Designing a minibinder against TsaE from Bacteroidota

The site on TsaE, a tRNA threonylcarbamoyladenosine biosynthesis protein, posed a problem of mixed chemistry. Leucines, isoleucines and valines lay among charged and polar residues on neighbouring strands and helices, so a binder had to cover greasy surface without leaving polar groups buried and unpaired. All structures described here were computed, and each effect on binding came from a calculation rather than a measurement.

Target sequence: MAADNEIIVQSVLALDEVASRILNTYPDSRVFAFHGSMGAGKTTLIKSLCKQLGVDATVSSPTFTIINEYVAEDGIYIYHFDFYRLKSAREAFDTGAADYLSGGGYCFIEWPEVAPEILPDGTIHISILPGSGESERLILIGHSIAASAD

Starting binder, 92 residues: SEEEDEKEVLVPFVLLIKKENGEGLTPLVIQLRKKGEKYYLKIEKEGEEEEEVTFEEFLEKLREELKKAMPGFNDELFEKVKSILKEMLENQ

Here is the predicted structure of the unmutated complex.
Amino acid sequence: MAADNEIIVQSVLALDEVASRILNTYPDSRVFAFHGSMGAGKTTLIKSLCKQLGVDATVSSPTFTIINEYVAEDGIYIYHFDFYRLKSAREAFDTGAADYLSGGGYCFIEWPEVAPEILPDGTIHISILPGSGESERLILIGHSIAASAD
Amino acid sequence: SEEEDEKEVLVPFVLLIKKENGEGLTPLVIQLRKKGEKYYLKIEKEGEEEEEVTFEEFLEKLREELKKAMPGFNDELFEKVKSILKEMLENQ
């Protein structure tokens, strides 16, 4: 899916617009969970988000480290999680991820389905689905709208 | 005092990223906004105004717009979209 260079380039340009829209729509949100199959474009969108936040470093999925850390232009920490290789929610907690999720930096989480319990209230969920064509994608973005009792 | 139903919550919206057929990518942005117990649908094209809808009306209009934007769109894909939207709207 990501092997089509022409499609990826055009998707990256559109993904920059999507990333900007996400950050402007949810300016107070820090935790974003990315759902989608292997190769759906999760990491590419995360690269765009990091770019919008001022990260100049190469962003890649943290396959072995589980958590990659970046520092944005204004000193904001950005944590990129990939839960794909974890065997259980317990392992996600054992990585110390909960401390990162509550720490005030940005958290971008791939494969959140491994440990949904670790996600705080107010997490923005981003689902990437294939469209009808090879290069088309549907991106669904939102969060729980369950009202607080207050 | 009673909870203020005036809080505005941006509910799931849909973006389509399409391969250029010689012209470039054209995103389709569909937003659902909840304010109190009411839902407002906005399709961001040519300055569309918000429309008050029920959730079911939103789903029907979303289906129509996706079918127009993607000729190969089918009911199976829409069921996946509906399932995701419902999960996003439910506190899990």

In the starting model, the binder's first strand paired with a target strand, with backbone hydrogen bonds from binder F13 to target I141, binder L15 to target I139 and binder I17 to target R137. The binder's second strand lay against the target helix bearing A14, E17 and R21, and its third helix covered target L129, L138 and L140. Every substitution was made in the binder, and each mutant was built on the running best and compared with it, beginning with this design.

The mutant L16->W/G72->Y/L89->M was predicted to be harmful. Binder L16 had rested on target L138, loop residue G72 had grazed target S132, and L89 had made no lasting contact. The mutant could not be placed reliably on the target. The aromatic rings may have crowded the interface, but no single substitution could be blamed.

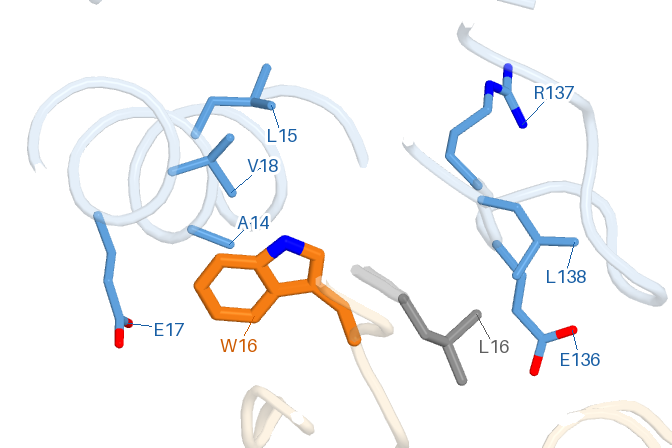
L16->W, overlaid on the earlier pose near target L15, V18 and L138, with the old side chain gray, the new one orange and target residues blue. These views use one predicted model apiece and draw its polar contacts as dashes; the discussion ignores those that don't recur across predictions.

I17->Y/K34->W was also predicted to be harmful. Binder I17 had fitted against target L15, V18 and I139, while K34 had no regular partner. Again no trustworthy binding mode emerged. Tyrosine may have been too large for that aliphatic patch, although the tryptophan could have disturbed the binder itself.

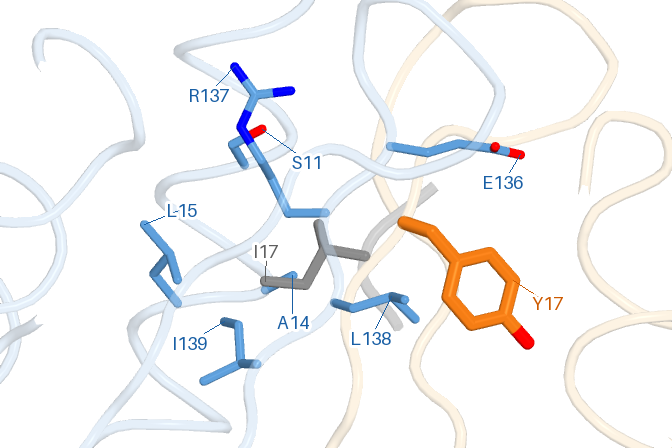
I17->Y, overlaid on the earlier pose near target A14, L15 and I139.

For L10->V/I84->Y, the prediction was harmful. Binder L10 had only brushed target T25, Y26 and H143, whereas I84, on the third helix, had sat on target S127, L129 and L140. The mutant's placement was too uncertain to read contacts from. A bulky ring between helix and sheet was a plausible, unproven cause.

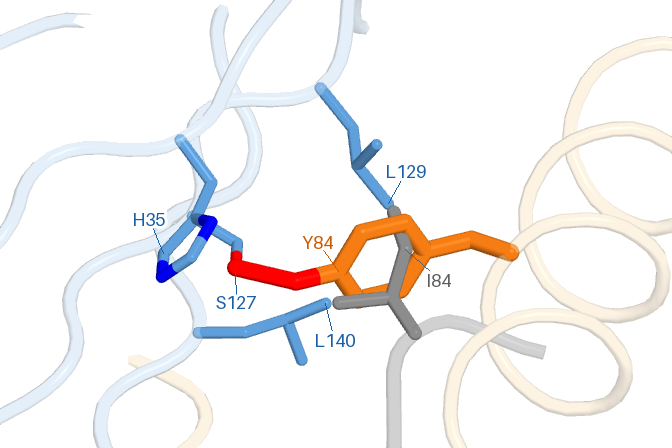
I84->Y with target H35, S127, L129 and L140.

P12->E was predicted to be helpful and became the running best. The proline had scarcely reached target I141 and G142. The glutamate lay along target R21, formed a salt bridge with it, and made a backbone hydrogen bond to target I141. Proline lacks the amide hydrogen used in strand pairing, so the gain probably involved backbone as well as charge.

The binder also moved, its first strand slipping by one residue. Binder E12, V14 and L16 now paired with target I141, I139 and R137, respectively. Because side chains alternate along a strand, their roles changed too: binder L16 faced the target helix, while binder F13 turned toward target L138 and L140.

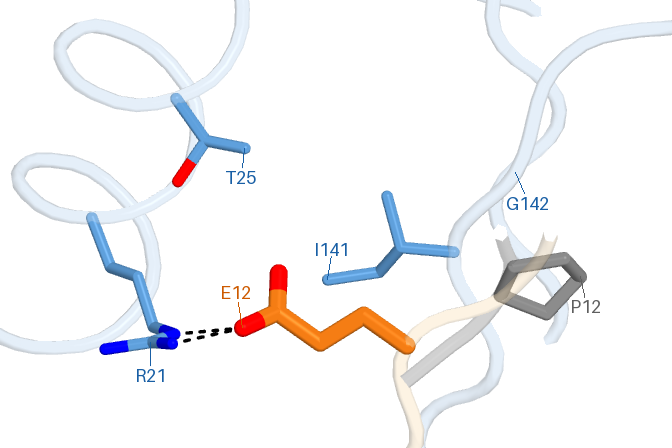
P12->E with target R21, T25, I141 and G142.

L15->R/L16->Q was predicted to be very harmful. Binder L15 had covered target L138, and binder L16 had nestled among target A14, L15, V18, R137 and I139. Neither replacement kept a stable contact. The binder shifted toward the target's N-terminus, and binder E12 lost its backbone bond to target I141. Polar side chains presumably could not repay the cost of shedding water on this greasy surface.

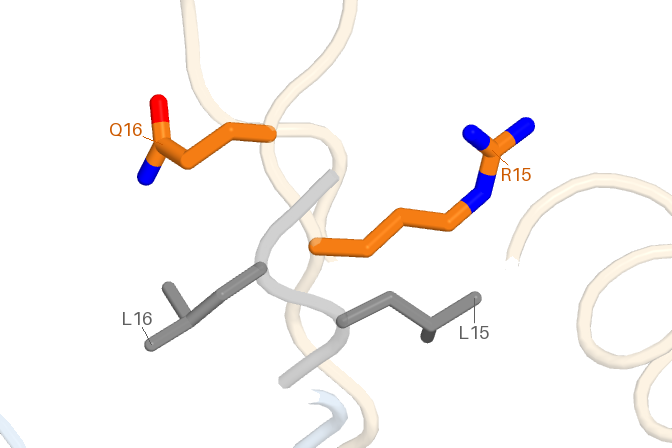
L15->R/L16->Q, with the old binder overlaid on the new pose and no target residue near enough to draw.

V14->Y was predicted to be harmful. Binder V14 had contributed a backbone bond to target I139, which the tyrosine kept while reaching target V18, R21, I139 and I141. However, binder E12 lost both its packing and its salt bridge with target R21. The ring apparently competed for the space beside the arginine, so its added contacts came at a neighbour's expense.

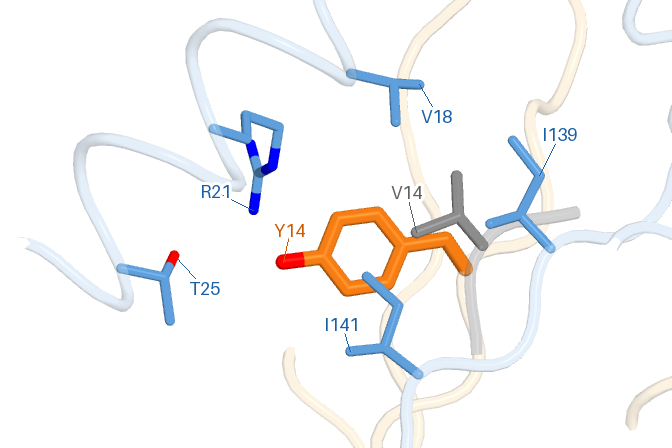
V14->Y with target V18, R21, I139 and I141.

With F13->W/E23->Q, the predicted effect was strongly harmful. Binder F13 had lain across target L138 and L140, while loop residue E23 had made only glancing contact with target Q10. No dependable complex was obtained. The larger indole was the likelier culprit, given its place in the paired strand, but it was not tested alone.

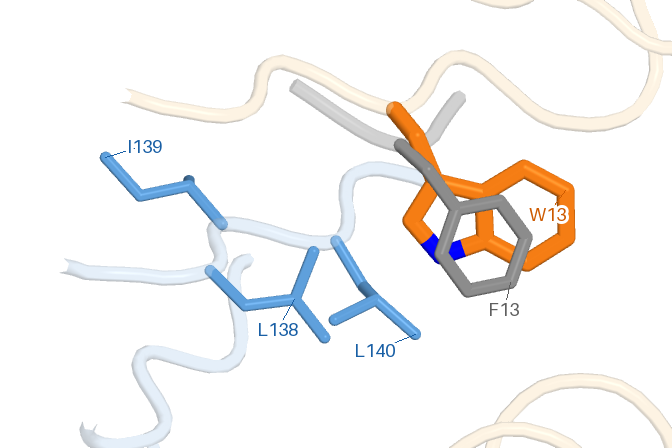
F13->W with target L138, I139 and L140.

V14->I/P71->S was predicted to be helpful, and both substitutions entered the running best. Binder I14 kept the backbone bond to target I139 and added contact with target V18 and I141, without the loss of the salt bridge seen with tyrosine. In the binder loop, S71 hydrogen-bonded to target S132, which the proline had hardly met. Either the modest gain in nonpolar bulk or the new polar contact could have been responsible.

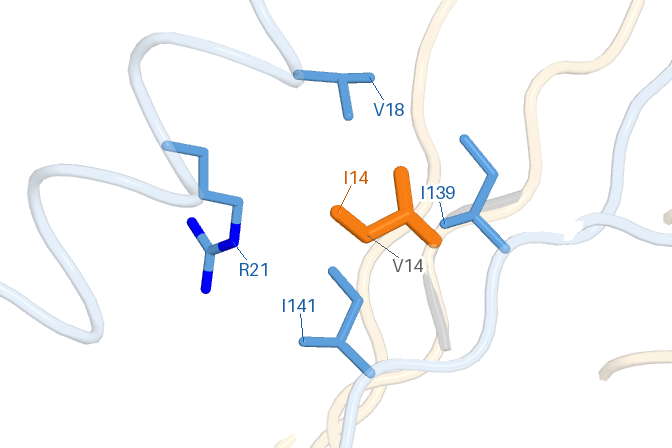
V14->I with target V18, R21, I139 and I141.

L25->I, on the second strand, was predicted to be helpful and was carried forward. The leucine had touched target S11, A14 and S135, and the isoleucine retained these and added target Q10. Branching near the backbone suits a strand, and that preference may have mattered as much as the extra reach.

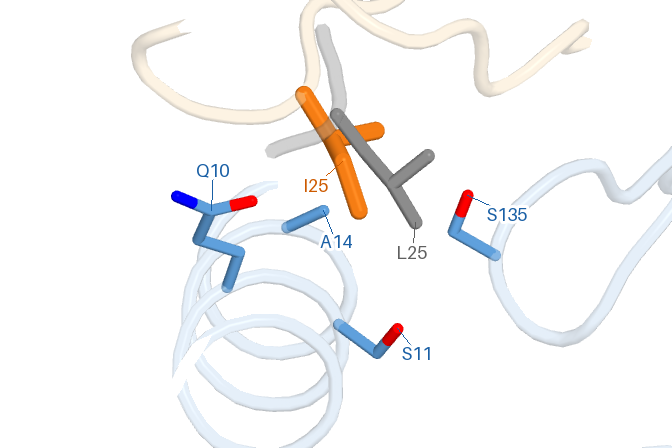
L25->I with target Q10, S11, A14 and S135.

G72->N was predicted to be harmful. The backbone of binder G72 had hydrogen-bonded to target E136. The asparagine leaned on target S132 instead, and binder M70 also lost contact with target E136. In this setting, the loop seemed to give up more than the new side chain supplied.

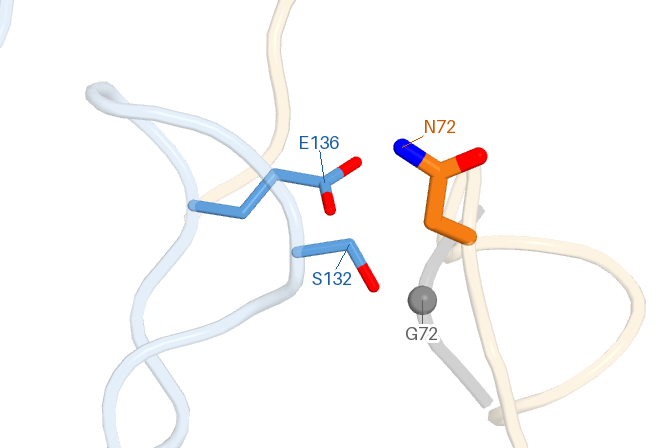
G72->N with target S132 and E136.

L16->I/G72->N likewise had a harmful predicted effect. Binder I16 kept the backbone bond to target R137 and the contacts with target A14 and V18, but exchanged target I139 for target L15. Binder N72 again traded the bond to target E136 for contact with target S132. The isoleucine did not rescue the loop substitution, and its own effect remained unclear.

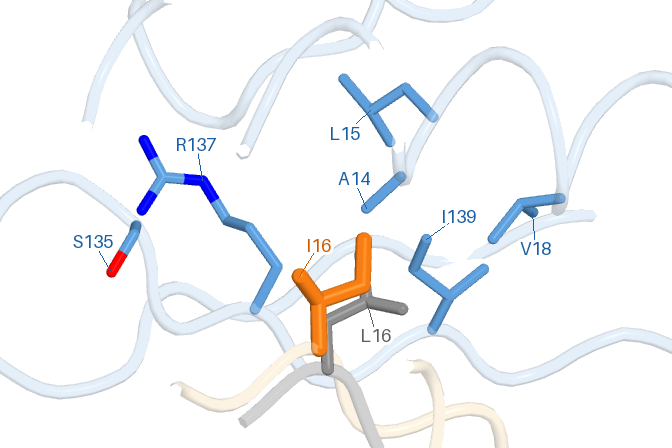
L16->I with target A14, L15, V18, R137 and I139.

The prediction for E12->D/M88->Y was harmful. Binder D12 preserved the salt bridge and the backbone bond, but the shorter side chain no longer lay along target R21. On the third helix, Y88 kept the methionine's contacts with target H125, L140 and G142 and added hydrogen bonds, including one to target S127. Binder I14 meanwhile lost target I141. The lost packing may have outweighed the new bonds, though the substitutions could not be judged separately.

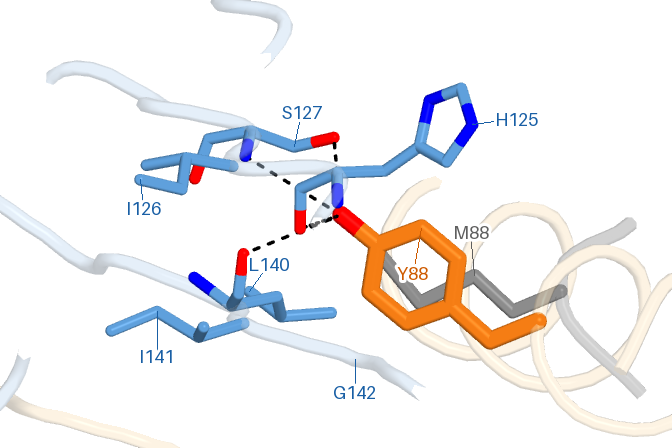
M88->Y with target H125, S127, L140 and G142.

A69->G/I84->T was predicted to be severely harmful. Binder position 69 only skimmed target E136 before and after. The smaller, more polar T84 held on to target L140 but let go of target S127 and L129, and binder G72 lost its bond to target E136. Poorer coverage of the sheet could explain the result, as could a glycine loosening the binder's second helix.

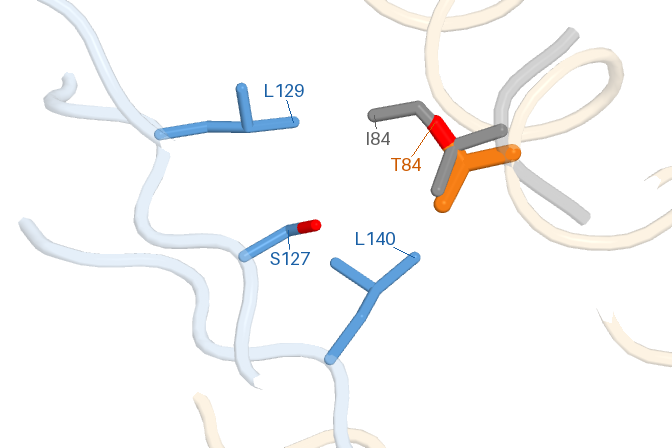
I84->T with target S127, L129 and L140.

L16->I/P27->I/G72->N was predicted to be helpful, and all three substitutions joined the running best. Binder I16 again exchanged target I139 for target L15. Binder I27 added target A14 to the proline's contact with target E17. Binder N72 gave up the glycine's bond to target E136, but now hydrogen-bonded to the backbone of target P130 and touched target G131 and S132. Binder K18 gained a backbone bond to target E136, and binder I25 swapped its contacts with target S11, A14 and S135 for a backbone bond to target Q10.

This mutant differed from the unfavourable L16->I/G72->N only at binder position 27, so P27->I made the difference in that background. Replacing proline probably let the second strand settle differently against the target helix. Whether the other two substitutions were needed was not established.

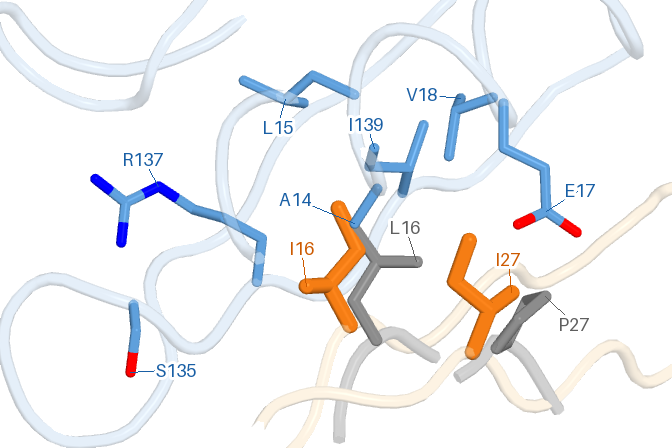
L16->I and P27->I with target A14, L15, E17, V18 and R137.

L77->Y, on the third helix, was predicted to be harmful. The leucine had just reached target L129, whereas the tyrosine bonded to the backbone of target P130 and touched target G131, S132 and L138. Elsewhere, binder I16 lost target L15, and the backbone bonds from binder K18 to target E136 and binder I25 to target Q10 disappeared. The ring may have gained its contacts by nudging the binder out of position.

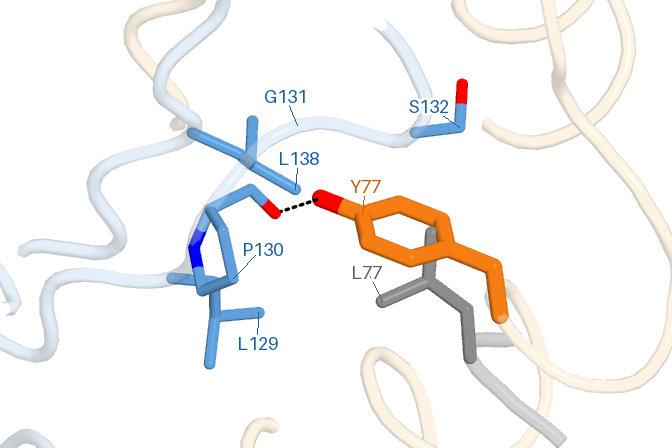
L77->Y with target L129, P130, G131, S132 and L138.

N91->Q was predicted to be harmless, with no clear benefit, and was not kept. Near the binder's C-terminus, N91 had rested against target S144 and A147, while the longer glutamine hydrogen-bonded to target H125. These peripheral interactions seemed roughly interchangeable.

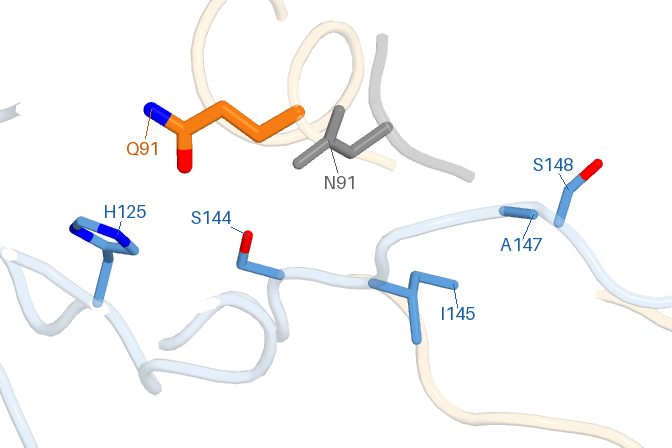
N91->Q with target H125, S144 and A147.

F13->Y was predicted to be very harmful, although it added only a hydroxyl group. Binder F13 had been resting on target L140, and the tyrosine touched target L138 as well. Binder E12 lost its packing against target R21, binder I14 lost target I141, and binder K18 lost its bond to target E136. The hydroxyl may have fitted poorly in a tight, nonpolar space, but the contacts did not fully explain so large a penalty.

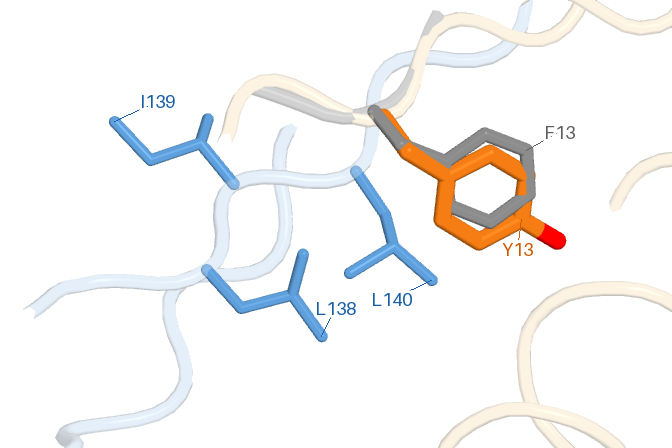
F13->Y with target L138, I139 and L140.

For L77->Y/S83->E, the predicted effect was harmful. Binder position 83 had no persistent target contact as either serine or glutamate. Binder Y77, replacing the leucine near target L129, again bonded to the backbone of target P130 and touched target G131. The same losses recurred at binder I16, K18 and I25, which pointed to the tyrosine as their cause.

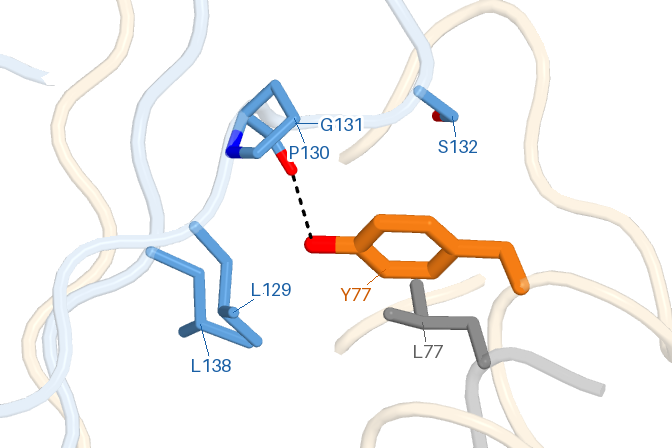
L77->Y with target L129, P130, G131, S132 and L138.

The best design overall therefore carried P12->E/V14->I/L16->I/L25->I/P27->I/P71->S/G72->N. It was predicted to bind far better than the start, and its interface was modelled with confidence.

Final binder: SEEEDEKEVLVEFILIIKKENGEGITILVIQLRKKGEKYYLKIEKEGEEEEEVTFEEFLEKLREELKKAMSNFNDELFEKVKSILKEMLENQ

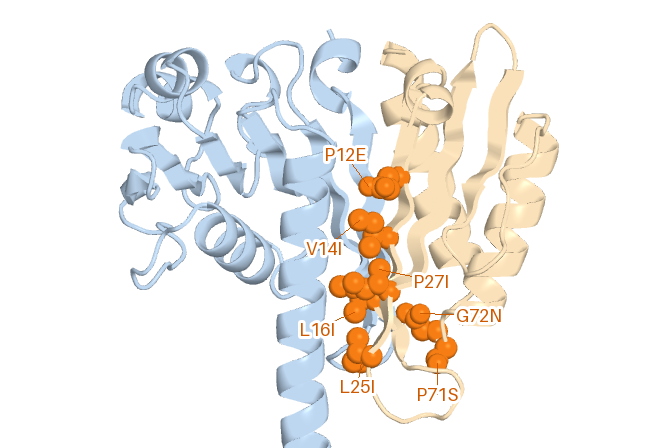
The final complex, with the target pale blue, the binder pale orange and side chains that differ from the start as orange spheres.

Taken together, the predictions favored a binder strand paired through positions 12, 14 and 16 with the backbone of target I141, I139 and R137. Glutamate suited binder position 12, where it both lay along target R21 and complemented its charge, joined by binder E44. Medium aliphatic side chains suited binder positions 14 and 16 beside target V18, and isoleucines at binder positions 25 and 27 suited the target helix from Q10 to E17. On the strand's other face, the preferred design kept binder F13, L15, I84 and M88 as a nonpolar cover over target L129, L138 and L140. Asparagine at binder position 72 was accepted only in the mutant that also carried I27, and position 91 tolerated either amide.

The predictions argued against proline at binder positions 12 and 27, and against tyrosine at 13, 14 and 77. Less conclusively, because other substitutions accompanied them, they disfavored tryptophan at binder position 13, polar residues at 15 and 16, and tyrosine or threonine at 84. Overall, they favored regular strand pairing and closely fitting nonpolar side chains over larger rings that gained contacts while displacing those of their neighbours.